The surface this binder covers is a patch of short helices and loops, where aromatic and aliphatic side chains lie among charged and polar ones. It belongs to a Toll/interleukin-1 receptor domain-containing protein from an unclassified member of the Leptolyngbyaceae, and the sequence shown may be just one domain of it.

Target: MTEAATRDLVFISYSHKDKKWFDDLKTHLEPLIREQNLKIWEDTQIQPGAIWRDEIEKALSAAKVAVLLVSPTFLSSKFINQNELPVLLDAAKTEGVHILWVPLQASNYKATAIEKYQAVYPTDRPLKQITAAKRDTAWVEVCNNITAVMNC

Starting design, a helical minibinder of 64 residues: QDEFEKELDKLFEELEKNRRNRKKFKRAFKKLMKLFEEHGGYSGFIYRIAQPFYEDFEEEMAEQ

Backbone model:
């Protein structure tokens, strides 16, 4: 058996332009990572001679839950939409991967396959349009959904 | 066959082929990052995989 056959982590897909949003989510996940052994994909040191395509495939193959941080820049990235999402969405259909998504900003998500999956915060109140205090509450709700799905 | 996918495949092959040639590897890496910039920006996942080269990457991007 290979290590790649086990799906045991949360994979967070996001545009690099949305890094501040990712950092906020990561901050809220830290107690769960530390105290409840929640596994998220982390960059590891890439060994000399590593094959980039294998590292990408390994990470996507390890996802049990994929969390998509959806924004206009997320939807415009060809790599995300041609190389990350198709793998994850196919795994959702064939291998039981759970797809959860968070509306960061208003976007044309309805034109994409993402609309079919569970938004874990109301799409008419994307996080950019609410107050900072409400964003913390929203991230807690997102974390609760992640935990519930990871523990199934 | 999408033009983005063809160039992506070519650059990934170039990275693997030159994994022991630091100068050629870095050149292919810069071309790959430019390809992403031209096509909607980096994924956060890809940017984090690239971080071992971050010091050189920032210096060389600033020269462009």
């Amino acid at each position: 058996m290979t290590e790649a056959a086990t799906r045991d982590l949360v994979f967070i897909s996001y545009s690099h332009k949305d890094k501040k949003w990712f950092d906020d989510l990561k901050t809220h996940l830290e107690p769960l990572i530390r105290e409840q052994n929640l596994k998220i994909w982390e960059d590891t040191q890439i060994q000399p001679g590593a094959i980039w395509r294998d590292e990408i495939e390994k990470a996507l193959s390890a996802a049990k839950v994929a969390v998509l941080l959806v924004s206009p820049t997320f939807l415009s990235s060809k790599f995300i939409n041609q190389n990350e999402l198709p793998v994850l969405l196919d795994a959702a259909k064939t291998e039981g991967v759970h797809i959860l998504w968070v509306p960061l900003q208003a976007s044309n998500y309805k034109a994409t396959a993402i609309e079919k999956y569970q938004a874990v915060y109301p799409t008419d109140r994307p996080l950019k349009q609410i107050t900072a205090a409400k964003r913390d509450t929203a991230w807690v709700e997102v974390c609760n959904n992640i935990t519930a799905v990871m523990n199934c | 066959q999408d033009e983005f996918e063809k160039e992506l495949d070519k650059l990934f092959e170039e990275l693997e082929k030159n994994r022991r040639n630091r100068k050629k590897f870095k050149r292919a890496f810069k071309k790959l990052m430019k390809l992403f910039e031209e096509h909607g920006g980096y994924s956060g996942f890809i940017y984090r995989i690239a971080q071992p080269f971050y010091e050189d990457f920032e210096e060389e991007m600033a020269e462009q």

All structures and outcomes here are computed predictions, not measurements, and real binding may differ. Swaps are always in the binder, and target residues are labelled as such.

## Design 1

Q: How does the starting design respond to Phe25→Leu/Tyr47→Phe/Pro52→Ser, in helices 2 and 3?

A: The new design ranks higher, and all three swaps carry forward. Position 25 gives up a faint contact with target Trp52. Phe47 keeps the ring against target His16 and adds target Lys19, while position 52 moves from target Ile46 to target Asp43. The whole binder also shifts, so no single swap can take the credit.

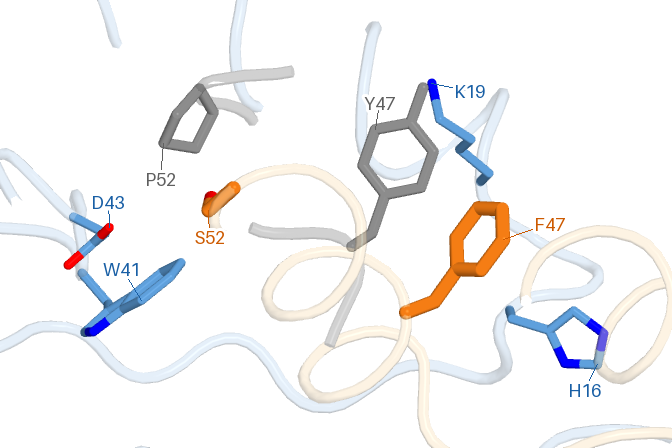
Pro52→Ser/Tyr47→Phe near target His16, Lys19, Trp41 and Asp43, with the old binder laid onto the new pose, old side chains gray, new ones orange and target residues blue. Dashes in these pictures mark polar contacts in a single prediction; a bond that most other predictions lack is treated as absent in the text.

## Design 2

Q: What comes of Gln1→Tyr/Asp56→Gln, at the N-terminus and in helix 4?

A: The pair is predicted to be neutral and is not kept. Position 1 has no steady contact either way. Gln56 removes a negative charge near target Asp43, touches target Gln45 and retains the hydrogen bond to the backbone of target Ile46. Relieving that apparent repulsion brings no evident gain.

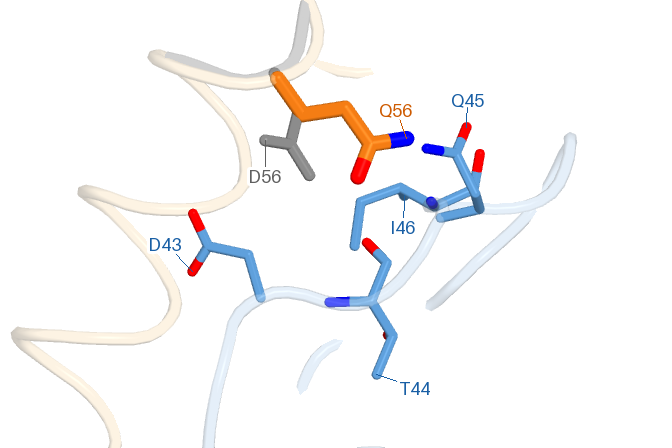
Asp56→Gln beside target Asp43, Thr44, Gln45 and Ile46.

## Design 3

Q: What does Phe12→Ala do in helix 1?

A: It is predicted to be severely damaging. Phe12 rests against target Trp52, which alanine's methyl group hardly reaches. Losing the contact between two large aromatic side chains is the likely cost.

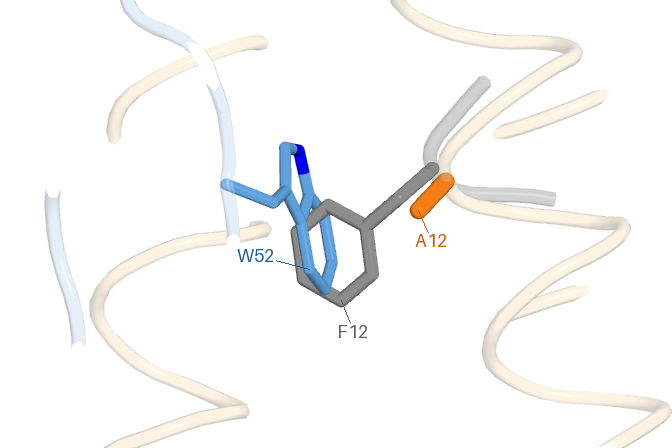
Phe12→Ala beside target Trp52, with the old binder laid onto the new pose.

## Design 4

Q: How does Gln1→Met fare at the N-terminus?

A: The ranking is essentially unchanged, so Gln1 stays. Glutamine has no steady partner and methionine only grazes target Arg53, suggesting that this end of the chain contributes little.

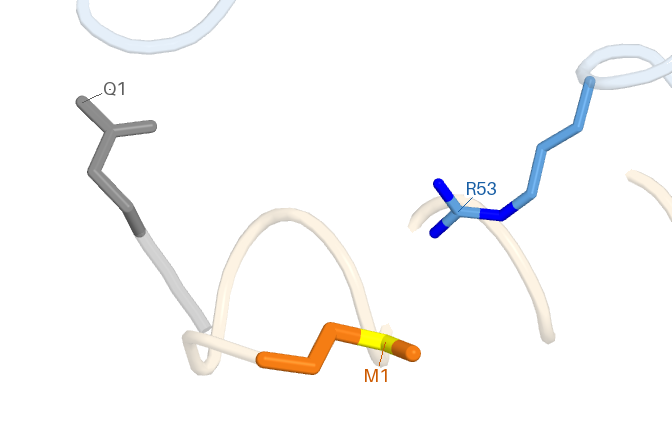
Gln1→Met near target Arg53, with the old binder laid onto the new pose.

## Design 5

Q: What follows from Phe4→Tyr/Phe53→His, in helices 1 and 3?

A: This design is predicted to bind better and becomes the best design so far. Tyr4 leans on target Lys78, where Phe4 has no lasting contact. Position 53 exchanges contacts with target Ile46 and Ala50 for one with target Gly49 and a hydrogen bond to the backbone of target Ala50, which a phenyl ring cannot make. The binder shifts too, bringing its Leu8 against target Phe79. Either swap may be responsible.

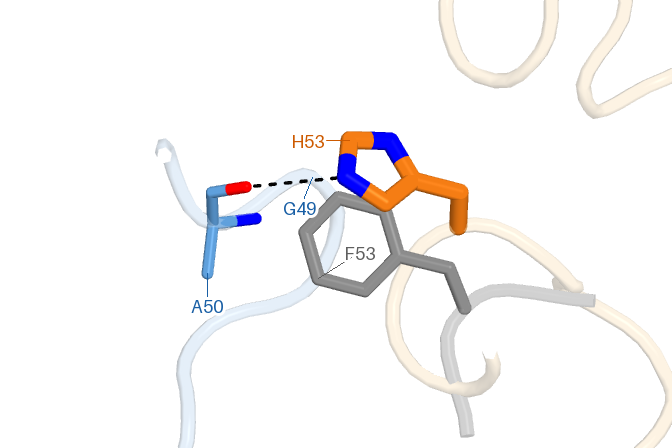
Phe53→His beside target Gly49 and Ala50, with the old binder laid onto the new pose.

## Design 6

Q: Where does Phe36→Met/Phe45→Arg, in helices 2 and 3, leave the design?

A: It ranks far lower, and the binder can no longer be placed reliably. Beforehand, Phe36 touches target Phe79, and Phe45 nestles among target Phe11, Trp41, Glu55, Ile56 and Ala59. A charge in that largely nonpolar pocket is a plausible cause, though the swaps are not separated.

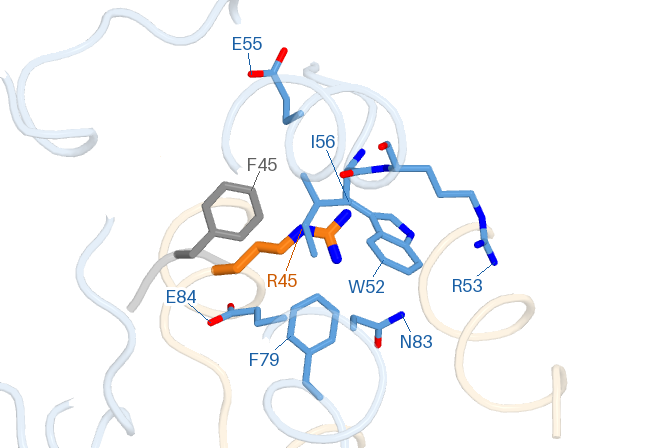
Phe45→Arg laid onto the earlier design's pose, near target Trp52, Glu55, Ile56, Phe79 and Glu84.

## Design 7

Q: What is the effect of Glu5→Asn in helix 1?

A: The swap is predicted to be beneficial and joins the best design so far. Asn5 gives up glutamate's salt bridge to target Arg53, keeps the hydrogen bonds to target Gln82 and Asn83, and gains contact with target Trp52. A shorter, neutral amide may sit more comfortably beside that ring while still satisfying its polar partners.

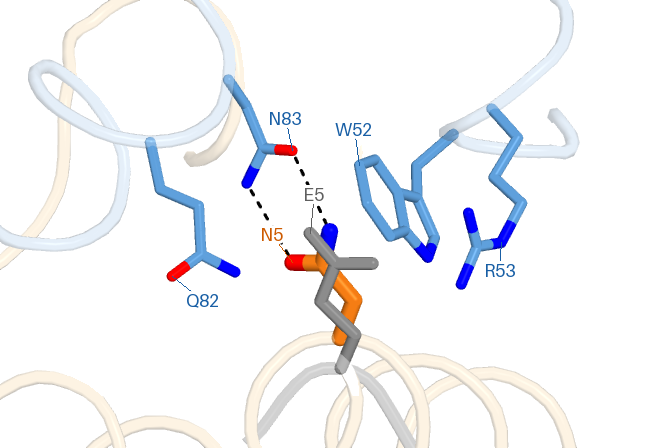
Glu5→Asn among target Trp52, Arg53, Gln82 and Asn83.

## Design 8

Q: How does His39→Asp/Arg48→Phe, in helices 2 and 3, compare?

A: It is predicted to bind worse. Asp39 stays against target Lys78 but replaces a backbone-to-backbone hydrogen bond with side-chain bonds to target Ser77 and the backbone of target Lys78 and Phe79. Phe48 still touches target Trp41 and Ile46, yet cannot reproduce arginine's hydrogen bonds to the backbone of target Glu42 and Thr44. Either change could carry the cost.

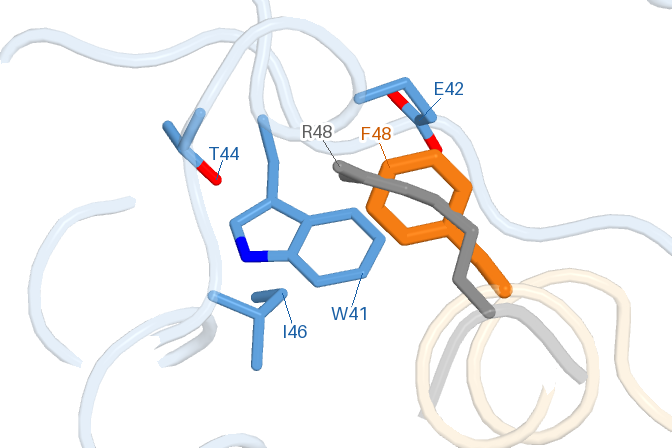
Arg48→Phe beside target Trp41, Glu42, Thr44 and Ile46.

## Design 9

Q: What happens with Phe45→Lys/Ile46→Phe, neighbours in helix 3?

A: The pair is predicted to be strongly deleterious, leaving no trustworthy placement. In the best design so far, Phe45 fills its pocket and binder Ile46 touches target Trp52 and Phe79. As in design 6, burying a positive charge is suspect, although the bulkier residue 46 may also crowd the interface.

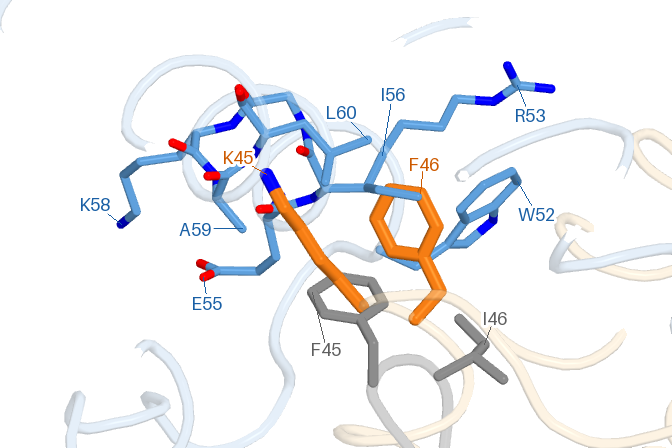
Phe45→Lys/Ile46→Phe laid onto the earlier design's pose, near target Trp52, Glu55, Ile56 and Ala59.

## Design 10

Q: What about Gly40→Glu/Phe47→Tyr/Asp56→Glu, in the loop after helix 2 and in helices 3 and 4?

A: This combination ranks much lower. Glu40, like glycine, only brushes target Thr73 and Ser76. Positions 47 and 56, previously without steady partners, now reach target His16 and Pro48 respectively. Meanwhile binder Arg48 loses its hydrogen bonds to the target backbone, so the new contacts may come at the expense of more useful ones.

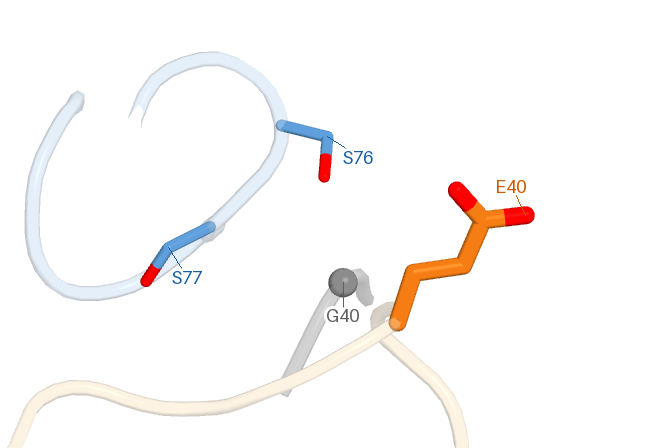
Gly40→Glu near target Ser76 and Ser77.

## Design 11

Q: What does Gly40→Glu do alone?

A: It is predicted to be deleterious, though less so than the triple swap. Glycine skims target Thr73, Ser76 and Ser77, whereas glutamate settles against target Ser76. The contacts do not explain the drop; perhaps the loop needs a backbone shape that glycine adopts more easily.

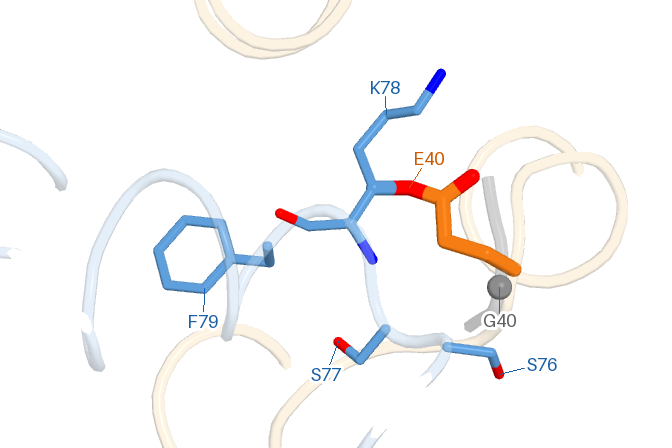
Gly40→Glu beside target Ser76, Ser77, Lys78 and Phe79.

## Design 12

Q: How does Gln1→Phe/Arg19→Trp/Ile49→His, at the N-terminus, in a loop and in helix 3, turn out?

A: Predicted binding is far worse. Position 1 still has no steady partner, while Trp19 firms up a faint contact with target Pro48 and Gly49. Ile49 lies among target Ile46, Ala50, Trp52 and Glu55; histidine loses the first of these and hydrogen-bonds to the backbone of target Ala50 and Trp52. A polar ring may fit this space poorly, but its effect is not isolated.

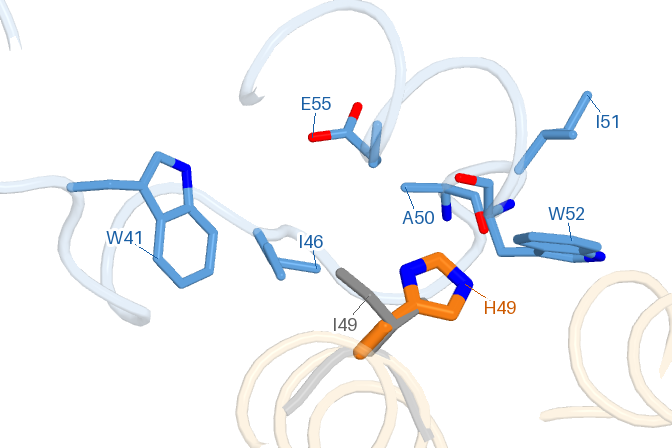
Ile49→His among target Trp41, Ile46, Ala50, Ile51, Trp52 and Glu55.

## Design 13

Q: What results from His39→Asp/Tyr42→Ala/Asp56→Glu, in helix 2, the following loop and helix 4?

A: The set is predicted to be tolerated, with no gain, and is not kept. Asp39 again bonds to the backbone of target Lys78 and Phe79, and Glu56 reaches target Pro48. Ala42 loses the ring's contact with target His16 but preserves the hydrogen bond between their backbones, which may be the more important part.

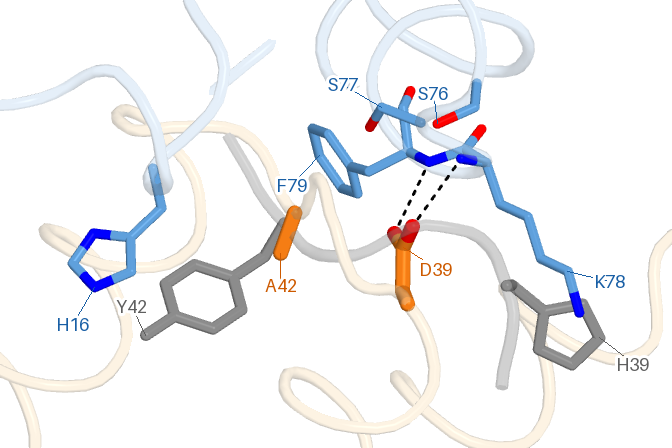
Tyr42→Ala/His39→Asp near target His16, Ser77, Lys78 and Phe79.

## Design 14

Q: Where does Tyr4→Phe/Leu8→Met/Gly44→Asp, in helices 1 and 3, rank?

A: It ranks lower. Phe4 still meets target Lys78 and Phe79, and Met8 still meets target Trp52 and Phe79. Asp44 keeps glycine's backbone bond to target Tyr14 and adds hydrogen bonds to target Tyr14 and His16. However, binder Asn5, Phe45 and Arg48 each lose contact with an aromatic target residue, which may outweigh the additions.

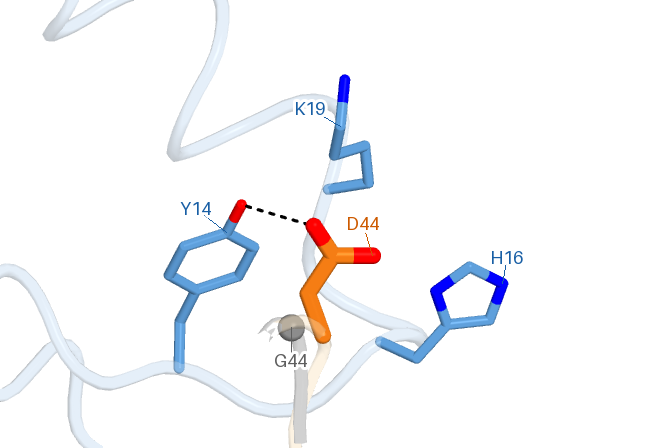
Gly44→Asp beside target Tyr14, His16 and Lys19.

## Design 15

Q: What does Gly40→Glu/Ile49→Val bring?

A: The pair is predicted to be highly damaging, more so than Gly40→Glu alone. Glu40 again lies against target Ser76. Valine, one carbon smaller than isoleucine, retains target Trp52 but loses target Ile46, Ala50 and Glu55, and binder Arg48 loses its bonds to the target backbone. Together with design 12, this suggests that position 49 needs both nonpolar character and reach.

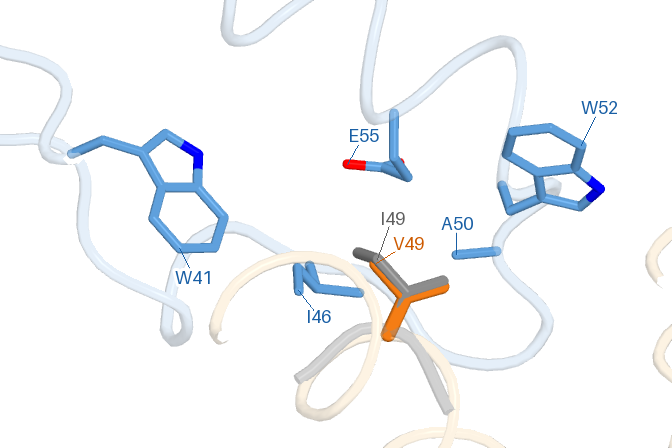
Ile49→Val among target Trp41, Ile46, Ala50, Trp52 and Glu55.

## Design 16

Q: How does His39→Asp fare by itself?

A: The design is predicted to bind worse. Aspartate trades histidine's backbone bond with target Lys78 for the side-chain bonds seen in design 8, while binder Phe45 loses touch with target Glu55 and Phe79. The new bonds may unsettle the fit nearby. This swap could account for design 8's drop, although its companions in design 13 apparently offset it.

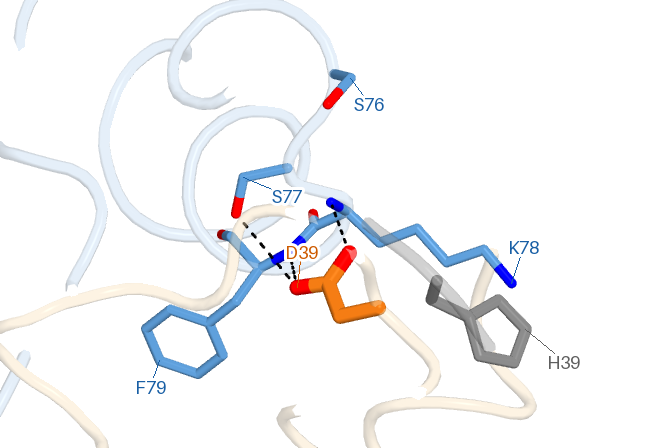
His39→Asp beside target Ser76, Ser77, Lys78 and Phe79.

## Design 17

Q: What is the outcome of Gly40→Glu/Phe47→Tyr?

A: It ranks lower, as Gly40→Glu does alone. Glu40 now meets target Lys17 and Thr73, and Tyr47 just grazes target His16. Binder His39 and Tyr42 lose their bonds to the target backbone, consistent with a disturbed loop. Design 10 differs only by Asp56→Glu, so that swap seems to deepen the loss in this setting.

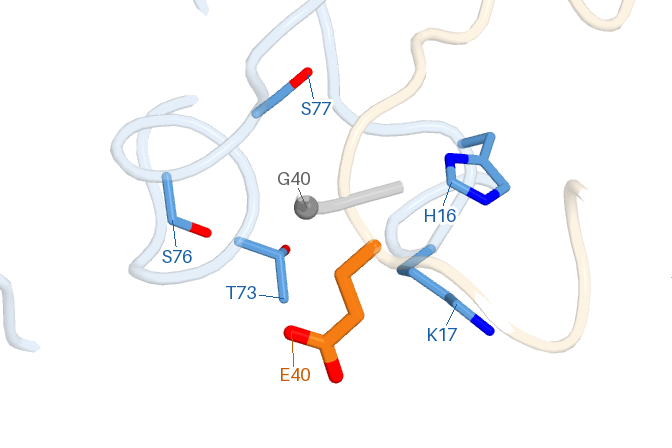
Gly40→Glu near target His16, Lys17, Thr73, Ser76 and Ser77.

## Design 18

Q: What comes of Tyr4→Glu/Asp9→Gly/Gln64→Glu, in helix 1 and at the C-terminus?

A: These swaps are predicted to be strongly deleterious. Glu4 scarcely reaches target Lys78 and loses target Phe79. Gly9 forfeits aspartate's hydrogen bond to target Trp52 and salt bridge to target Arg53, and glycine also tends to destabilize helices. Position 64 has no steady contact either way, so the helix 1 swaps are the likelier causes.

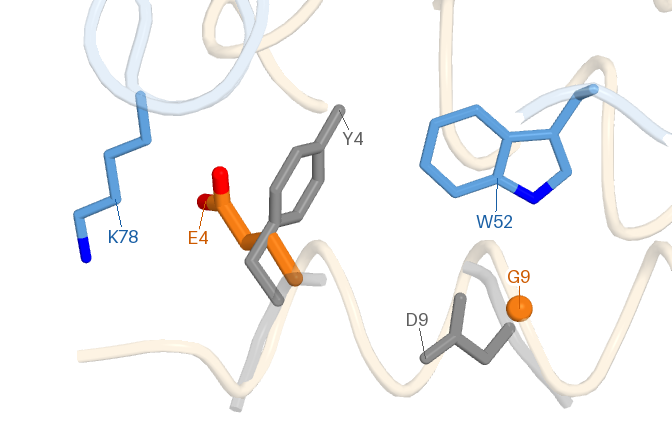
Tyr4→Glu/Asp9→Gly near target Trp52 and Lys78, with the old binder laid onto the new pose.

## What the predictions favor

The best design overall is design 7, which ranks far higher than the start and has a confidently predicted interface. It carries Phe4→Tyr/Glu5→Asn/Phe25→Leu/Tyr47→Phe/Pro52→Ser/Phe53→His.

Final sequence: QDEYNKELDKLFEELEKNRRNRKKLKRAFKKLMKLFEEHGGYSGFIFRIAQSHYEDFEEEMAEQ

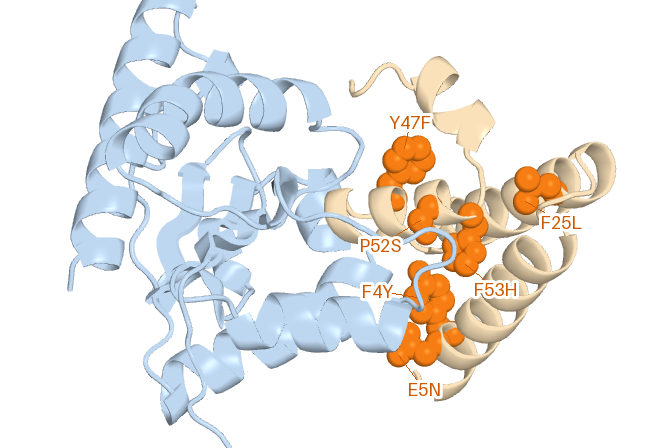
The whole final complex, with the target pale blue, the binder pale orange and side chains that differ from the start as orange spheres.

The predictions favor a nonpolar core in which binder Leu8, Phe12, Ile46 and Ile49 surround target Trp52, and Phe45 sits among target Phe11, Trp41, Ile56 and Phe79. A single swap supports a large side chain at position 12; the case for an aromatic ring at 45 and a full-sized aliphatic residue at 49 rests on combined swaps.

Around that core, they favor a short neutral amide at binder position 5 and, less certainly, an aromatic ring at 4 and aspartate at 9, facing target Arg53. Binder Arg48, Ser52 and His53 supply hydrogen bonds to the target backbone, though none is tested alone. Position 1 appears permissive.

The changes to avoid are shrinking binder residues 12 or 49, placing a positive charge at 45, and replacing His39 with aspartate or Gly40 with glutamate. On this surface, extra polar contacts are not predicted to help when they come with a looser core.